Editing a nanobody against a Brevibacterium ArsR/SmtB family transcription factor

The binder covers a patch of short strands, flanked by loops and helices, on an ArsR/SmtB family transcription factor from Brevibacterium. The patch mixes acidic and basic side chains with exposed backbone and a few nonpolar residues. All structures and binding changes described here are computed predictions, not experimental observations.

Target sequence: MLSEPPSATTKAGLMPTDEWLHSVRSLTSSKERLIIMQFLSQQDAGVFSSTIAEKTGIKATTLSRMLRDLEDLGFIHGDLAPTERRGRAVRYTLNPARIRTVLKDTAKHLNVKL

Starting nanobody (VHH): QVQLVESGGGLVQAGGTLKLSCAASGSISSMIEMAWYRQAPGKQRELVASIGRKGSTYYADSVKGRFTISKDNAENTLYLRMNSLKPEDTAVYYCKAIRLGDYRPYYYWGQGTQVTVSS

Co-folded model of the target and the binder:
């Protein structure tokens, strides 16, 4: 009914509509990302990347890229600001509110009641 | 903006106990995580303990079994009870809080309180 036209530009060059599409596709874009987020959803506190690698079986270099991507999208966050991470281990936590927002926006775009 | 102010540091003999407090200028019930870090001279700041919104805790191996993190949402205060203190625990202790925004977390740090453990 009332989708707004996309804004001309955004922070990453994505329009508002493109931001939703990028977010929903990125949430489901790979089995590994889903495994990471599912694992984190079961934790009560932040988890070190080394523990995530051990428990999920994802190689460290692949995991590092995926954690960065998921954090850039707001789906997870680290317990240290990016500028504070040099030489330090970071613990990651799922951001369920952000994921809930993406899912609710998707339901609206598809006219599906949640 | 939330401000964090630590207190309760001081000089104590080895084997002693201290309780640190971190008073927040706003509600801590909305923080996804709060934590204590410490920094000894010439060393990097390190995580000591953390507590999540639901009360789940983490402790560094060096303090596990000796330190207890807790919080009081009504008083907007984070605590660290430190038992069986060792000279190696000598450091400036910092309070940290993390609040989730729409797209990213916001990080808040206190100014620190000195803990000195003498032999």
């Amino acid at each position: 009914m009332l989708s707004e036209p996309p804004s001309a530009t955004t922070k990453a060059g994505l329009m508002p509509t493109d931001e939703w599409l990028h977010s929903v596709r990125s949430l489901t874009s790979s089995k590994e990302r889903l495994i990471i987020m599912q694992f984190l959803s079961q934790q009560d506190a932040g988890v070190f990347s080394s523990t995530i690698a051990e428990k999920t079986g994802i190689k460290a270099t692949t995991l590092s890229r995926m954690l960065r991507d998921l954090e850039d999208l707001g789906f997870i966050h680290g317990d240290l600001a990016p500028t504070e991470r040099r030489g330090r281990a970071v613990r990651y936590t799922l951001n369920p509110a952000r994921i809930r927002t993406v899912l609710k926006d998707t339901a609206k775009h598809l006219n599906v009641k949640l | 903006q939330v401000q964090l102010v630590e207190s309760g540091g001081g000089l104590v003999q080895a084997g002693g106990t201290l309780k640190l407090s971190c008073a927040a200028s706003g509600s801590i019930s909305s923080m996804i995580e709060m934590a204590w870090y410490r920094q000894a001279p010439g060393k990097q700041r390190e995580l000591v303990a953390s507590i999540g919104r639901k009360g789940s805790t983490y402790y560094a191996d060096s303090v596990k079994g000796r330190f207890t993190i807790s919080k009081d949402n009504a008083e907007n205060t984070l605590y660290l009870r430190m038992n069986s203190l060792k000279p190696e625990d000598t450091a400036v202790y910092y309070c940290k809080a993390i609040r989730l925004g729409d797209y990213r977390p916001y990080y808040y740090w206190g100014q620190g309180t000195q803990v000195t453990v003498s032999s």

Residues are numbered sequentially along each chain, not by an antibody scheme. At the start, binder I32 in CDR1 and L100 and P105 in CDR3 gather around target H77, while binder K96, I98 and Y107 line the target stretch from G78 to A81. Binder S56 in CDR2 meets target D44, and binder E33 and S50 engage target R91.

1. With E33A and R104K, predicted binding is roughly preserved. Binder E33 forms a salt bridge with target R91 but also sits near the like charge of target D79. Alanine removes both the attraction and the repulsion, which may offset each other. Binder L47 also loses contact with target R91, and the new K104 only grazes target H77. The starting design remains the current lead.

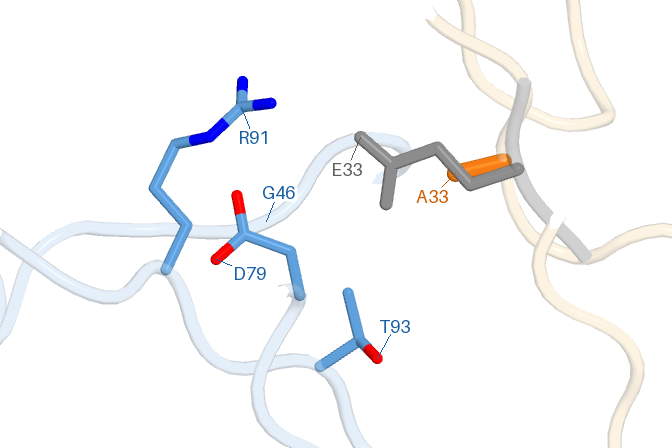
E33A near target G46, D79, R91 and T93, with the old side chain gray, the new one orange and target residues blue. Each close-up shows one of several predicted models, with close polar atoms joined by dashes; the text counts only contacts that most of the models share.

2. Against the current lead, S56N and L100D are predicted to make a much poorer binder. Binder S56 hydrogen-bonds to target D44, and L100 rests against target H77 and N95. The variant cannot be placed reliably, so its contacts are unknown. Partly burying a charge at position 100 could be costly, but the asparagine may also contribute.

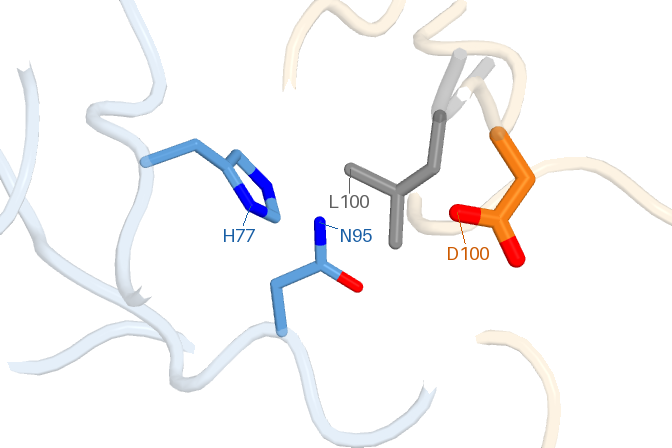
L100D laid onto the earlier pose, beside target H77 and N95.

3. For E33A, S56T and K96R, predicted affinity is about flat. Binder T56 retains a hydroxyl and hydrogen-bonds to target D44. The longer R96 keeps the lysine's bond to the target D79 backbone and adds a salt bridge to target E84, while binder Y103 picks up target D72 and L73. A33 again gives up target R91. The new contacts bring no net benefit, and the edits are not kept.

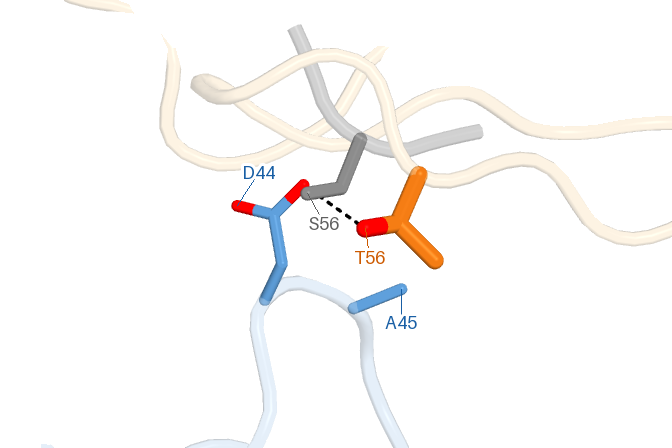
S56T beside target D44 and A45.

4. Think of I32F and Y107V as a downgrade to predicted binding. Binder Y107 lies along target D79, L80 and A81 and hydrogen-bonds to the G78 backbone. Valine has neither its reach nor its hydroxyl, and phenylalanine may crowd target H77 where I32 fits. With no dependable pose for the variant, either explanation is possible.

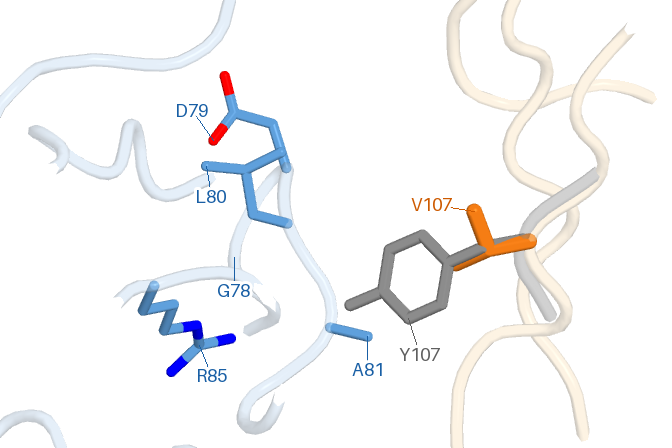
Y107V laid onto the earlier pose, with target G78, D79, L80 and A81.

5. With I32H, L100S and Y107L, predicted binding is greatly diminished. Two nonpolar binder side chains touching target H77 turn polar, and the aromatic ring along target D79 to A81 disappears. The modelled complex is too uncertain to show which change matters, and the current lead stays.

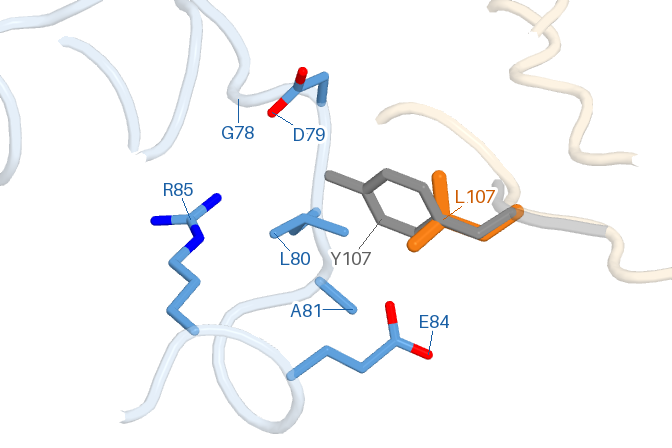
Y107L laid onto the earlier pose, with target G78 to A81, E84 and R85.

6. Against the current lead, K96R, R99Q and L100S are predicted to make a much better binder. Binder S100 hydrogen-bonds to target H77 and N95, polar residues that leucine only leaned on, and the neighboring G101 backbone gains a bond to N95. Binder R96 reaches target E84, while position 99 has no lasting contact before or after. Binder E33 also bonds to the target G46 backbone, and binder Y103 meets target L73. Serine plausibly suits this polar spot, though round 5 shows that it is no guarantee. All three edits carry forward.

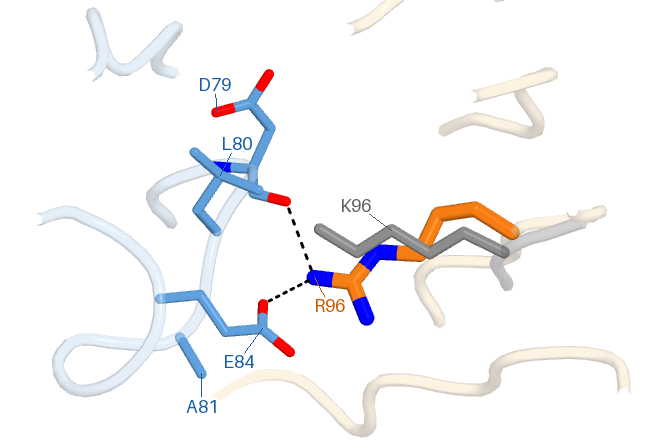
K96R with target D79, L80, A81 and E84.

7. For R53A, S56D and R104W, predicted affinity is sharply down. Binder S56 and the R53 backbone both hydrogen-bond to target D44, so an aspartate at 56 would probably set one acid against another. Tryptophan adds bulk where binder R104 only brushes target H77. No trustworthy pose emerges to separate these effects.

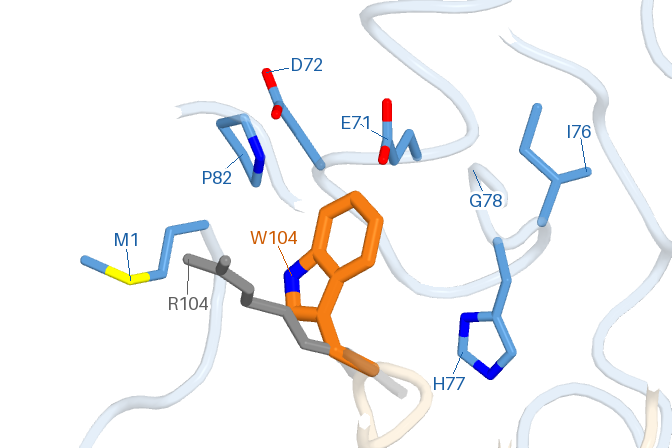
R104W laid onto the earlier pose, near target E71, D72, H77 and P82.

8. Think of R96K and R104K as an upgrade to predicted binding. The restored binder K96 keeps the bond to the target D79 backbone and gives up the E84 salt bridge, which therefore appears dispensable. Binder K104 touches target H77 as lightly as arginine did, but the binder G101 backbone gains a hydrogen bond to H77, perhaps because CDR3 settles more closely. This variant becomes the current lead.

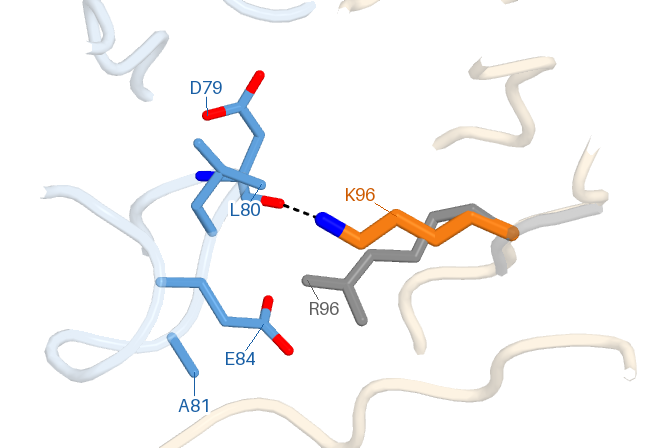
R96K with target D79, L80, A81 and E84.

9. With E33T, D102Y and P105G, predicted binding is greatly diminished. In the current lead, binder E33 pairs with target R91, the D102 backbone bonds to target N95, and P105 sits against target H77. Glycine removes the proline ring and may loosen the loop, but the variant's placement is uncertain and the other edits could share the blame.

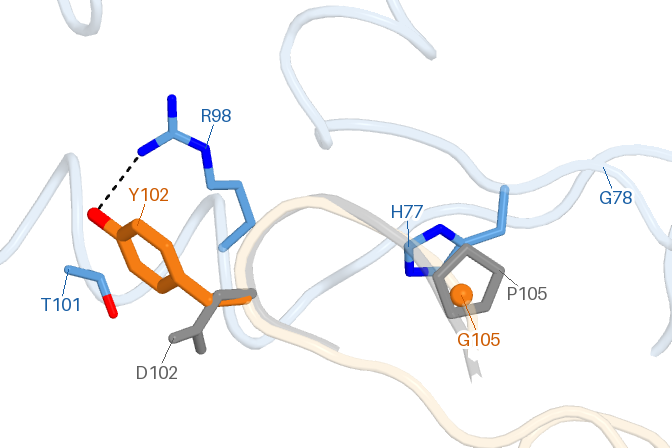
D102Y and P105G with target H77, G78, R98 and T101.

10. Against the current lead, E33A and S50G are predicted to make a better binder. Both binder positions give up their polar contacts with target R91, and the charge near target D79 goes too. Binder Y58 leaves target F48 to lie against A45 and R91, possibly using the freed space. Binder I32 loses target T93, and S100 loses its bond to target H77. Earlier variants with E33A were neutral, so the gain may depend on G50 or the revised CDR3. Both edits carry forward.

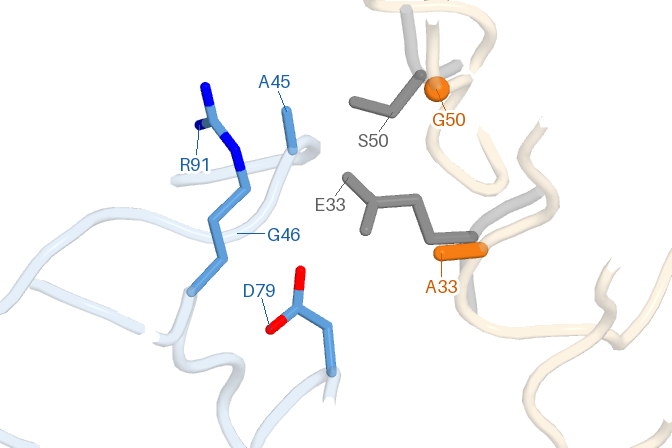
E33A and S50G with target A45, G46, D79 and R91.

11. For R53L, Y103H and K104R, predicted affinity is down. Binder Y103 hydrogen-bonds to target E19 and R98 and rests on L73 and R98, whereas the shorter histidine keeps only L73. Binder L53 preserves the backbone bond to target D44, and position 104 still skims target H77. Losing the tyrosine is the most visible explanation, though it is not tested alone.

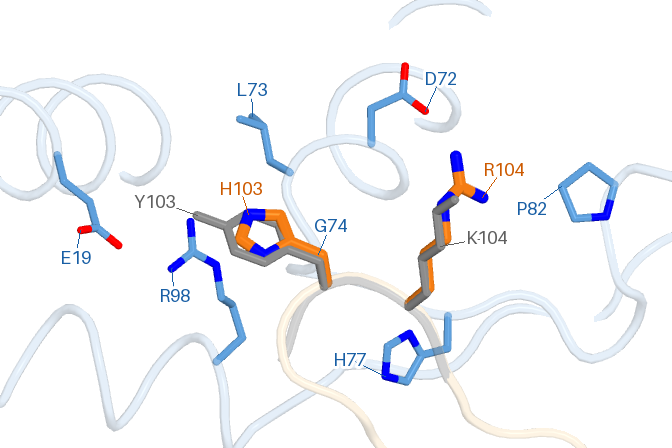
Y103H and K104R with target E19, L73, H77 and R98.

12. Think of G52V and D102E as a large downgrade to predicted binding. Binder G52 lies at the edge of target D44, and D102 only lightly touches target G74, N95 and R98. These faint contacts explain little, and the variant has no reliable pose. Valine may crowd or distort the CDR2 turn around target D44.

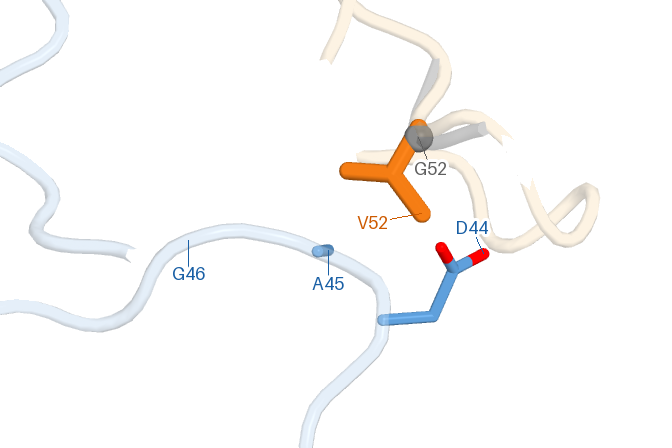
G52V laid onto the earlier pose, with target D44, A45 and G46.

13. With R53I, G101E and Y107F, predicted binding is greatly diminished. Binder R53 bonds to target D44 through its backbone, as G101 does to target H77 and N95, and new side chains could disturb either geometry. Phenylalanine lacks the hydroxyl of binder Y107, which now bonds to the backbone of target G78 and L80. The variant cannot be positioned with confidence, so all three edits remain suspects.

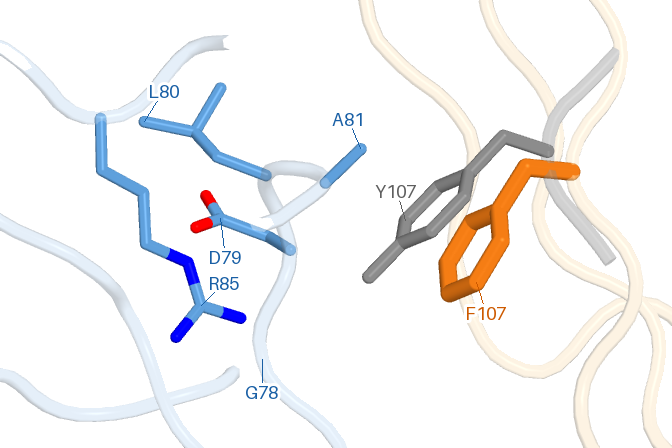
Y107F laid onto the earlier pose, with target G78, D79, L80 and A81.

14. Against the current lead, K54R and G101D are predicted to make a poorer binder. Binder R54 keeps the contacts with target D44 and adds a bond to the target Q43 backbone. Binder D101, however, loses glycine's backbone bonds to target H77 and N95. New bonds from binder S100 to target H77, and from binder D102 to target N95 and T101, apparently do not compensate.

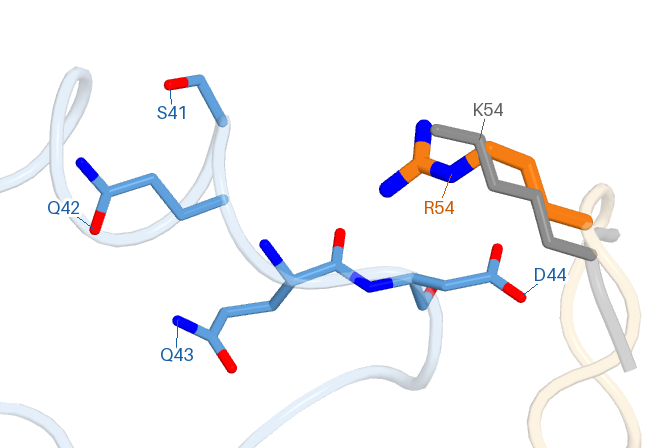
K54R with target S41, Q42, Q43 and D44.

15. For S100R and D102Y, predicted affinity is sharply down. Where the old residues made glancing contact, binder R100 presses on target H77 and N95, and Y102 lies against target R98 with a backbone bond to N95. The pose shifts, and binder Y103 loses its hydrogen bond to target R98. The added bulk seems to displace a more favorable arrangement.

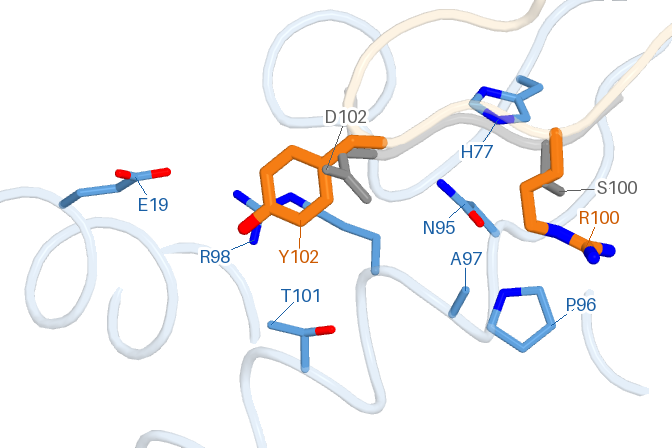
S100R and D102Y with target E19, H77, N95 and R98.

16. Think of Y58D and Y107H as a large downgrade to predicted binding. Binder Y58 covers target A45 and R91, and Y107 spans target G78 to A81. Aspartate offers no broad ring face, and histidine probably falls short of tyrosine's hydrogen-bond partners. Both ideas are inferences, since the variant's pose is unresolved.

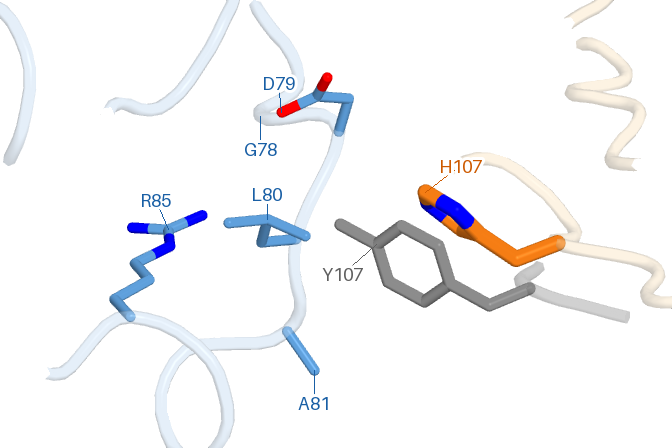
Y107H with target G78, D79, L80, A81 and R85.

17. With S100L and K104R, predicted binding is greatly diminished. Both edits restore starting residues. Binder L100 again sits against target H77 and N95, and R104 brushes target E71, D72, G74 and H77. Binder I32 trades target H77 for T93, and binder G101 loses its backbone bond to H77. Leucine may hold the loop away from the surface, although arginine could contribute.

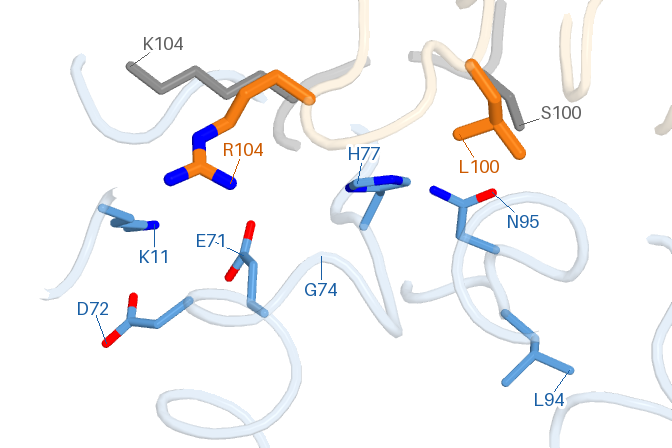
S100L and K104R with target E71, D72, G74, H77 and N95.

The best design overall comes from round 10. It carries E33A, S50G, R99Q, L100S and R104K, has a confidently modelled interface, and is predicted to bind far better than the start.

Final sequence: QVQLVESGGGLVQAGGTLKLSCAASGSISSMIAMAWYRQAPGKQRELVAGIGRKGSTYYADSVKGRFTISKDNAENTLYLRMNSLKPEDTAVYYCKAIQSGDYKPYYYWGQGTQVTVSS

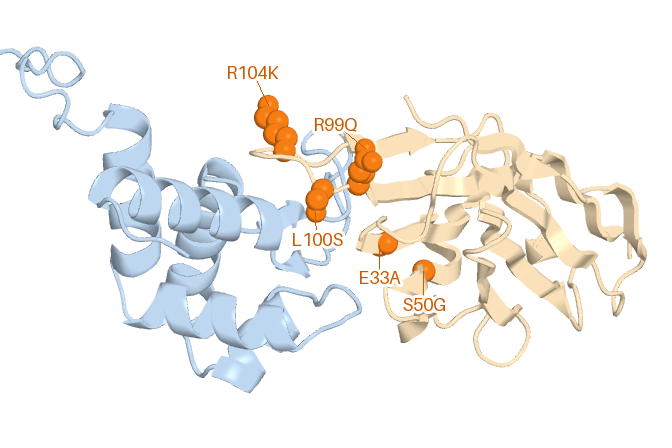
The final complex, with the target pale blue, the binder pale orange and side chains that differ from the start as orange spheres.

The predictions favor small binder residues where the loops approach the target closely. At target H77 and N95, that means S100 and G101, with I32 and P105 supplying nonpolar contact to H77. Around target D44, they favor a compact CDR2 turn, with glycine at 52, backbone hydrogen bonds from 53 to 56, and a small hydroxyl side chain at 56. Near target R91, binder A33 and G50 together are preferred to the original polar pair.

Binder tyrosines carry the broader contacts: Y58 on target A45 and R91, Y103 among target E19, L73 and R98, and Y107 along target G78 to A81. Lysine suffices at binder 96 and 104. The predictions argue against replacing those tyrosines, adding bulk at binder 52, 100 or 102, and placing acids at binder 56, 100 or 101. Each of these preferences is inferred from edits made in combination.